# Design review: a minibinder against non-canonical purine NTP pyrophosphatase

The target is non-canonical purine NTP pyrophosphatase from Pseudomonadota.

Target sequence: MRLRFMSRNEFKIKEVKSILEASGVEIVAVDAAIDEIQTDNVEKLVKDKCIKAFQKVGRPLFVEHTGLYINALNGFPAGLTQVFWDTLEADRVAAIFGQMADTSVIAKTQIGFCDGKNVFQFEGAISGKISPEPRGNRDFQWDCIFVPDGYDKTFAELGDQKNSISMRKRALESFRTYLEERVSAR

Starting binder sequence: MSSDDSFLSDEDRAALREAILAVAERVARKHGLVINPDAVPDLWAFAAELEDEDDEPELIDRFFRPP

Modelled complex:
């Protein structure tokens, strides 16, 4: 099965390929800019992104959104994570939210799949805490400030080990199960 | 998996259909054919089955016809 993934992010493409291609799916990354609506509602954001992407491609495809859900902020920034991160950056996020009494956070990936008739959504989540200081390389988003539960290292410090436990892996596994069931039903 | 009753607006469905039609028209031109009018309601299935614009003759024959 050939499946189009809407991303220009090399780290995301590498992780998606690493997880999905092991099951015999061929991933074709599509380098197209898809504007994200500004909302904390991730289901609405992912649906809108799927439809905009399908308007460009006209073929079955999937998109993803990964964000932070900070408990002290009642789950904000959620769908607005990119604006939040671009504005605050690593040092401010760690200094403000890593020093609170409650530093708990959820990292969640939402996948949207459009087959031309419907949009289907899949999610994966992992609990963690915001580190009081950024640790590890800063090459990928908020990985340097997210410490998954059960570990004493940030995602950035875990490196490739992150892929065995990540929220993206969990979402992709749910999606893969759906795709396998869909093929078997034919 | 979430429920298959997720709602798409009429505008969303029209956008998907328009994109599918654009792909089908490009394939029709490449093969010197036109879209079979009877196949238009099912063009979403064409987009789902199309792996390459030079796909197998049986797929092409289902959705296209000579001018």
């Amino acid at each position: 099965m050939r499946l189009r993934f809407m991303s220009r992010n090399e780290f995301k493409i590498k992780e998606v390929k690493s997880i999905l291609e092991a099951s015999g799916v061929e991933i074709v990354a599509v380098d197209a800019a898809i504007d994200e609506i500004q909302t904390d509602n991730v289901e609405k954001l992912v649906k809108d992104k799927c439809i905009k992407a399908f308007q460009k491609v006209g073929r079955p495809l999937f998109v993803e959104h990964t964000g932070l859900y900070i408990n002290a902020l009642n789950g904000f920034p959620a769908g607005l994570t990119q604006v939040f991160w671009d504005t605050l950056e690593a040092d401010r996020v760690a200094a403000i939210f890593g020093q609170m009494a409650d530093t708990s956070v959820i990292a969640k990936t939402q996948i949207g799949f459009c087959d031309g008739k419907n949009v289907f959504q899949f999610e994966g989540a992992i609990s963690g805490k915001i580190s009081p200081e950024p640790r590890g390389n800063r090459d990928f988003q908020w990985d340097c400030i997210f410490v998954p539960d059960g570990y004493d290292k940030t995602f950035a410090e875990l490196g490739d080990q992150k892929n065995s436990i990540s929220m993206r892996k969990r979402a992709l596994e749910s999606f893969r199960t759906y795709l396998e069931e869909r093929v078997s039903a034919r | 998996m979430s429920s298959d009753d997720s709602f798409l607006s009429d505008e969303d469905r029209a956008a998907l259909r328009e994109a599918i039609l654009a792909v089908a028209e490009r394939v029709a031109r490449k093969h010197g054919l036109v879209i079979n009018p009877d196949a238009v309601p099912d063009l979403w299935a064409f987009a789902a089955e199309l792996e390459d614009e030079d796909d197998e003759p049986e797929l092409i024959d289902r959705f296209f016809r000579p001018p």

All structures and binding changes here are computed predictions, not measurements.

## 1. Arg13Met/Val23Thr/Glu51Leu

Once Arg13Met/Val23Thr/Glu51Leu is introduced into the binder, the predicted interaction stays about the same. Positions 13 and 51 lose hydrogen bonds to target Lys117 and Arg2, while Thr23 hydrogen-bonds to the backbone of target Gly58, where valine packed. New salt bridges from binder Asp52 and Asp54 to target Arg4 and Arg59 may offset the losses. The starting design remains the baseline.

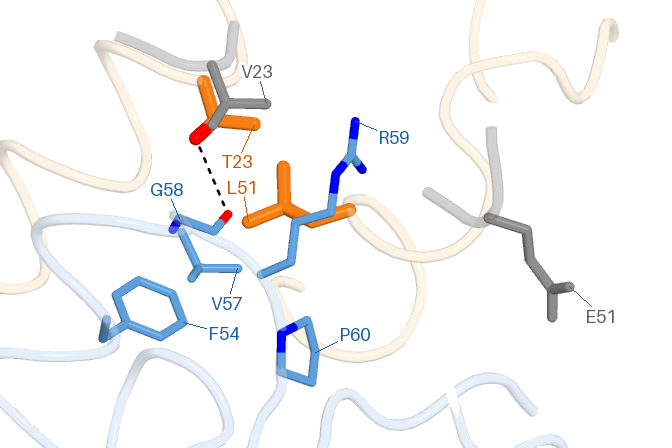
Val23Thr and Glu51Leu with target Phe54, Gly58 and Arg59, showing old side chains in gray, new ones in orange and target residues in blue. Only one of the repeated predictions is pictured each time, with dashes for its possible hydrogen bonds; a bond that most other predictions lack is treated as absent in the text.

## 2. Phe7Gln/Ala15Leu/Leu16Phe

It would seem that Phe7Gln/Ala15Leu/Leu16Phe leaves predicted affinity far lower. In the baseline, Leu16 on helix 1 rests against target Ile51, Phe54, Cys114 and Gly116. Phenylalanine may overfill this largely nonpolar patch, but the variant cannot be placed reliably, and the other substitutions could contribute.

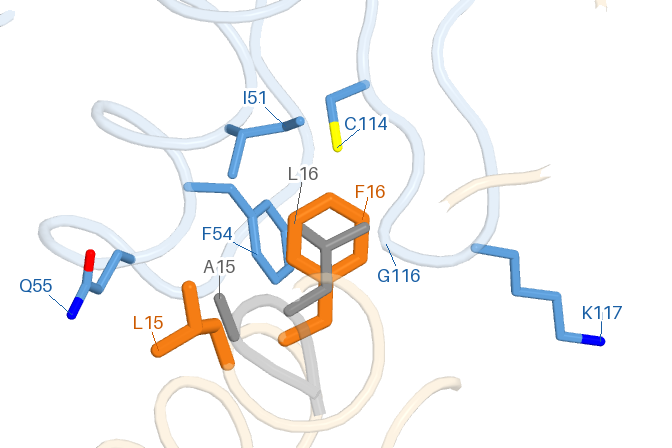
Leu16Phe and Ala15Leu with target Ile51, Phe54 and Gln55.

## 3. Met1Asp/Asp4Asn/Leu16Asn

If Met1Asp/Asp4Asn/Leu16Asn were made, binding would be expected to suffer severely. Polar side chains replace both Leu16 and binder Met1, which lies against target Tyr178. Lost hydrophobic contact is a plausible cause, though there is no dependable bound structure to inspect.

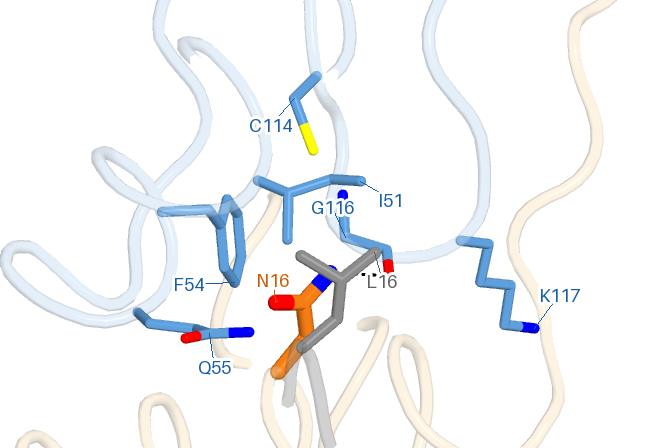
Leu16Asn with target Ile51, Phe54 and Cys114.

## 4. Arg13Ala/Leu16Phe/Val23Ile

Arg13Ala/Leu16Phe/Val23Ile on this target: a large predicted impairment. The binder's placement is uncertain. Alanine cannot reproduce Arg13's hydrogen bond to the target backbone, but design 1 tolerates that loss, so suspicion falls more on the added bulk at positions 16 and 23.

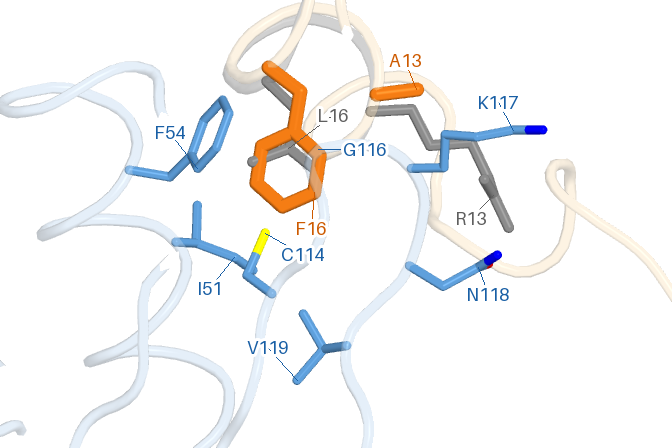
Leu16Phe and Arg13Ala with target Ile51, Phe54 and Lys117.

## 5. Leu16Ala/Ala47Gln/Ala48Gln

The modelled complex with the Leu16Ala/Ala47Gln/Ala48Gln variant holds together far less tightly than the baseline. Alanine may underfill the patch beneath Leu16, while the glutamines could crowd helix 2, whose alanines only graze the target around Pro60. Without a reliable arrangement, these explanations cannot be separated.

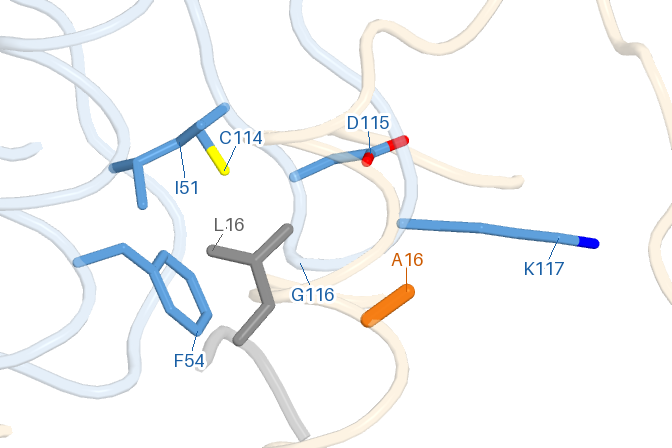
Leu16Ala, laid onto the baseline's pose, with target Ile51, Phe54 and Cys114.

## 6. Glu11Ala/Ile20Val

The Glu11Ala/Ile20Val variant, set against the baseline, is predicted to be a stronger binder. On helix 1, position 11 has no lasting target contact before or after. Val20 keeps isoleucine's contact with target Phe54 but not Gly116, and binder Arg13 loses its hydrogen bond to target Lys117. These contacts do not explain the gain. Both substitutions enter the baseline.

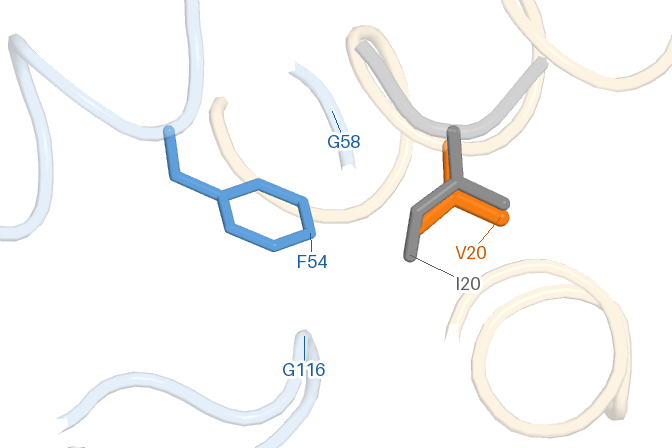
Ile20Val with target Phe54, Gly58 and Gly116.

## 7. Ser2Asp/Val23Ile

Once Ser2Asp/Val23Ile is introduced, the computed interaction weakens. Position 2 still makes no persistent contact, and Ile23 sits against target Gly58 as valine does. Glycine brings a partner close to the backbone, perhaps leaving little room for an extra carbon, but the contacts show no clear cause.

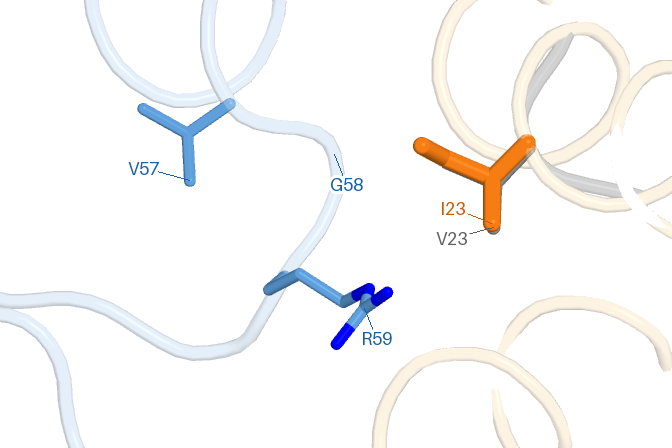
Val23Ile with target Val57, Gly58 and Arg59.

## 8. Asp12Tyr/Leu16Ile

It would seem that Asp12Tyr/Leu16Ile leaves modelled affinity much lower. Baseline Asp12, on helix 1, forms a salt bridge with target Lys47; tyrosine trades it for packing and a hydrogen bond to target Asp48. Ile16 keeps leucine's partners, but the binder shifts, and its Phe7 and Leu8 both lose hold of target Lys47. Either the missing charge or the altered side-chain shapes could be responsible.

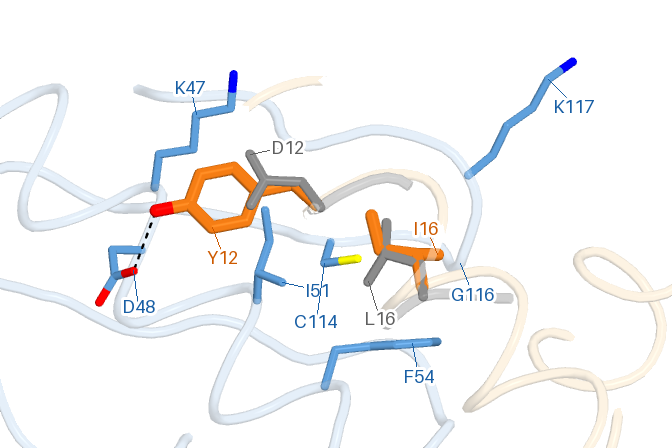
Leu16Ile and Asp12Tyr with target Lys47, Asp48, Ile51 and Phe54.

## 9. Asp12Glu/Leu16Val/Ala48Tyr

If Asp12Glu/Leu16Val/Ala48Tyr were made, binding would be expected to improve. Glu12 preserves the salt bridge to target Lys47, and Val16 covers the nonpolar patch while giving up target Lys117. Where alanine hardly reaches, Tyr48 lies against target Met1, Pro60, Asp115 and Arg182, and hydrogen-bonds to that arginine. A ring tipped with a hydroxyl plausibly suits this mixed surface, although its contribution is not isolated. All three substitutions join the baseline.

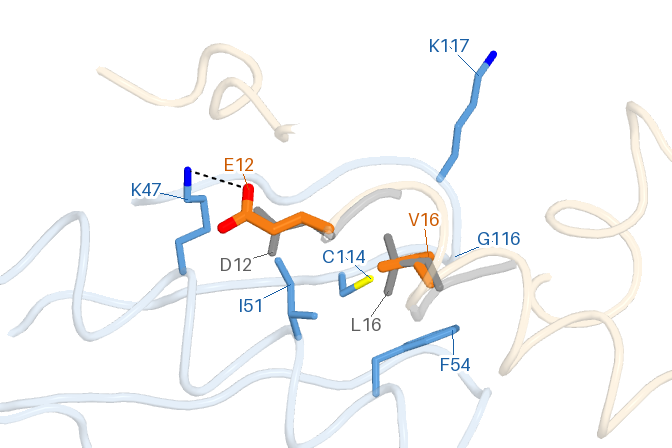
Leu16Val and Asp12Glu with target Lys47, Ile51 and Phe54.

## 10. Val27Ile/Ala47Phe

Val27Ile/Ala47Phe on this target: a large computed loss of binding. Position 27 stays out of the interface. On helix 2, Ala47's backbone hydrogen bond to target Arg59 gives way to packing by phenylalanine, and binder Leu50 stops resting on that arginine. The ring may displace a better arrangement.

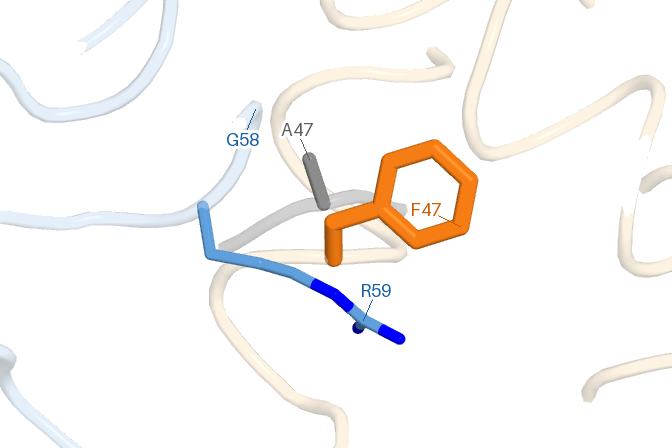
Ala47Phe with target Gly58 and Arg59.

## 11. Ala22Arg/Ala47Phe/Asp61Gly

The complex with the Ala22Arg/Ala47Phe/Asp61Gly variant is predicted to be much looser than the baseline. Arg22 gains a hydrogen bond to the backbone of target Gln55, and position 61 remains unengaged. Phe47 again swaps a hydrogen bond for packing, while binder Leu50 loses both its packing and its backbone hydrogen bond to target Arg59. That disruption appears to outweigh the new bond.

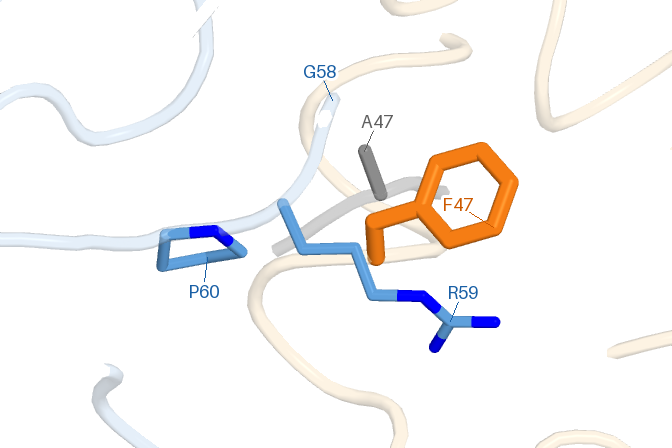
Ala47Phe with target Gly58, Arg59 and Pro60.

## 12. Asp5Glu/Val20Arg/Leu50Ile

The Asp5Glu/Val20Arg/Leu50Ile variant, set against the baseline, is a weaker binder in the prediction. Glu5, in the N-terminal loop, lacks aspartate's hydrogen bond to target Asn118. Arg20 hydrogen-bonds to the backbone of target Gly116 but brings charge beside target Phe54. Target Arg59 loses packing from position 50 and its bond to binder Ala47, and now lies near the like-charged binder Arg26. Together these costs seem to exceed the gains.

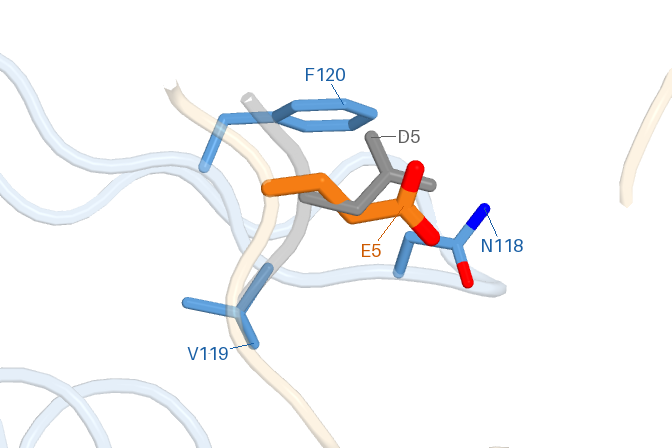
Asp5Glu with target Asn118, Val119 and Phe120.

## 13. Ser3Thr/Asp5Ser/Leu50Gln

Once Ser3Thr/Asp5Ser/Leu50Gln is introduced, the predicted interaction weakens sharply. No trustworthy binding mode emerges. Serine may be too short to replace Asp5 at target Asn118 and Phe120, and polar glutamine may be a poor stand-in for Leu50 against target Arg59.

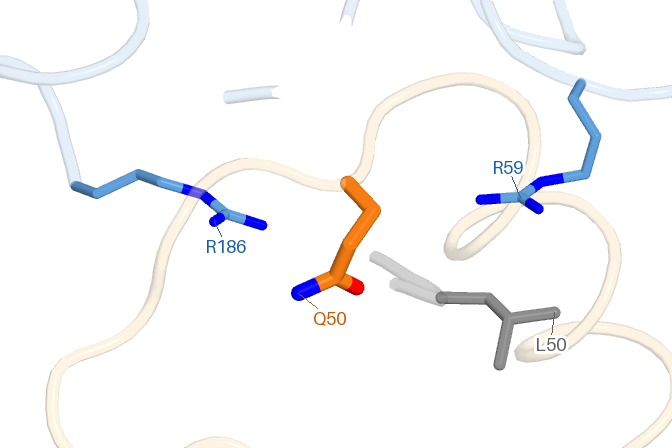
Leu50Gln, laid onto the baseline's pose, with target Arg59 and Arg186.

## 14. Asp38Ala/Ala47Phe

It would seem that Asp38Ala/Ala47Phe leaves computed affinity far lower. Loop position 38 has no stable target contact in either form. At target Arg59, Phe47 packing again replaces Ala47's hydrogen bond and Leu50's packing, strengthening the case against the ring.

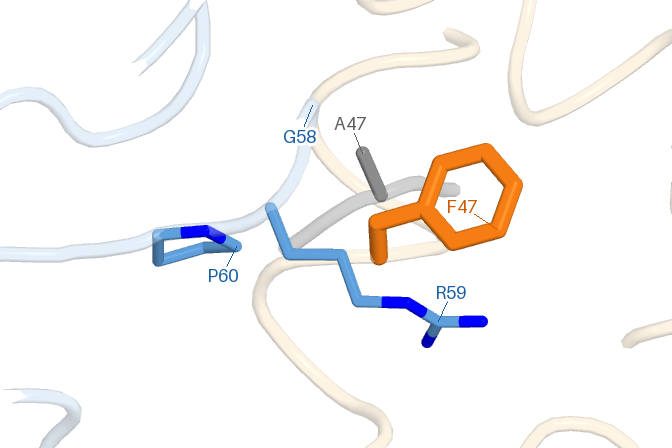
Ala47Phe beside target Gly58, Arg59 and Pro60.

## 15. Ala47Phe/Asp55Tyr

If Ala47Phe/Asp55Tyr were made, predicted binding would be compromised. Tyr55 finds no steady partner, and the same exchange recurs at target Arg59. New salt bridges from binder Glu51 and Asp52 to target Arg4 and Arg59 may explain why the drop is smaller than in the other Phe47 designs.

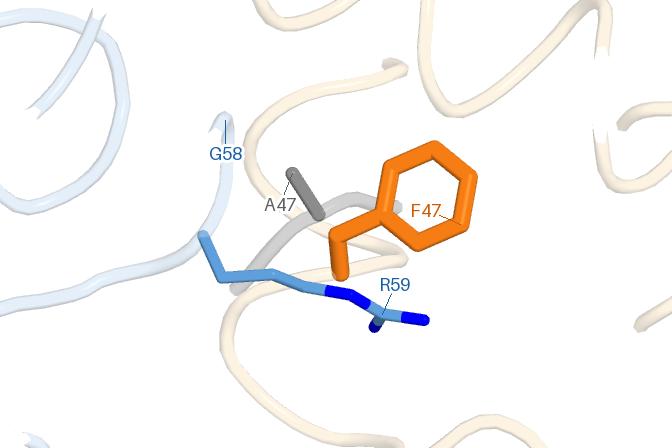
Ala47Phe beside target Gly58 and Arg59.

## 16. Phe7Gly/Glu53Pro

Phe7Gly/Glu53Pro on this target: a severe predicted impairment. Gly7 keeps the backbone hydrogen bond to target Lys47, and position 53 has no regular contact to lose. However, binder Asp5 and Leu50 stop packing against target Asn118 and Arg59. Flexible glycine and rigid proline may reshape their respective loops.

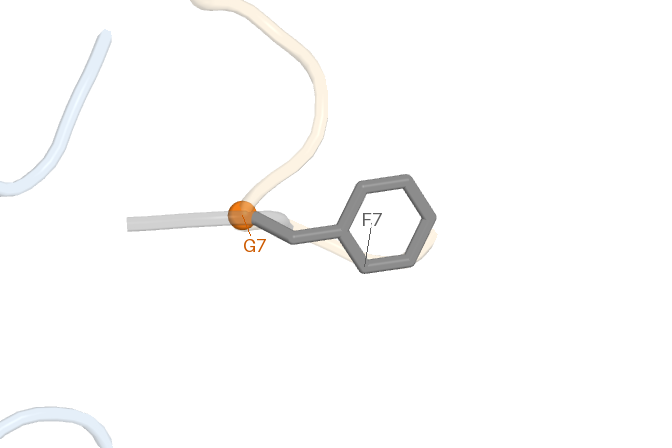
Phe7Gly, with no target residue close enough to be drawn.

## The resulting binder

Design 9 is the best overall, carrying Glu11Ala/Asp12Glu/Leu16Val/Ile20Val/Ala48Tyr. It is predicted to bind far better than the start, with a confidently modelled interface.

Final sequence: MSSDDSFLSDAERAAVREAVLAVAERVARKHGLVINPDAVPDLWAFAYELEDEDDEPELIDRFFRPP

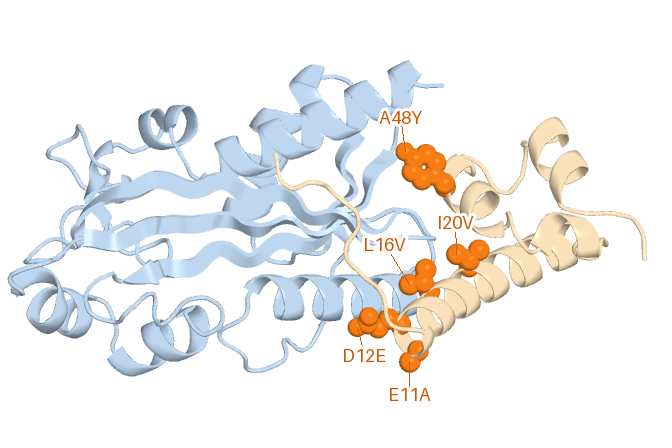
The final complex, with the target pale blue, the binder pale orange and side chains that differ from the start as orange spheres.

## What this target wants

No substitution is tested alone, so individual preferences are inferences. The predictions favor compact nonpolar side chains on helix 1: Val16, Ala19, Val20 and Val23 cover the target surface around Ile51, Phe54, Gly58 and Gly116. Position 16 accommodates valine or leucine, whereas designs with phenylalanine, asparagine, alanine or even isoleucine there fare much worse. Position 12 appears to need an acidic side chain facing target Lys47.

On and just after helix 2, the favored design places Trp44 against target Asp115 through Lys117, Tyr48 against target Pro60 and Arg182, and small Ala47 with Leu50 at target Arg59. Its N-terminal loop, from Asp5 to Leu8, holds target Lys47 and Asn118 through Phe120.

The predictions argue against phenylalanine at binder position 47, arginine at 20, isoleucine at 23, replacing Asp5 and Leu50, and pairing Gly7 with Pro53. They favor adding contact only where the existing hold on target Lys47 and Arg59 survives.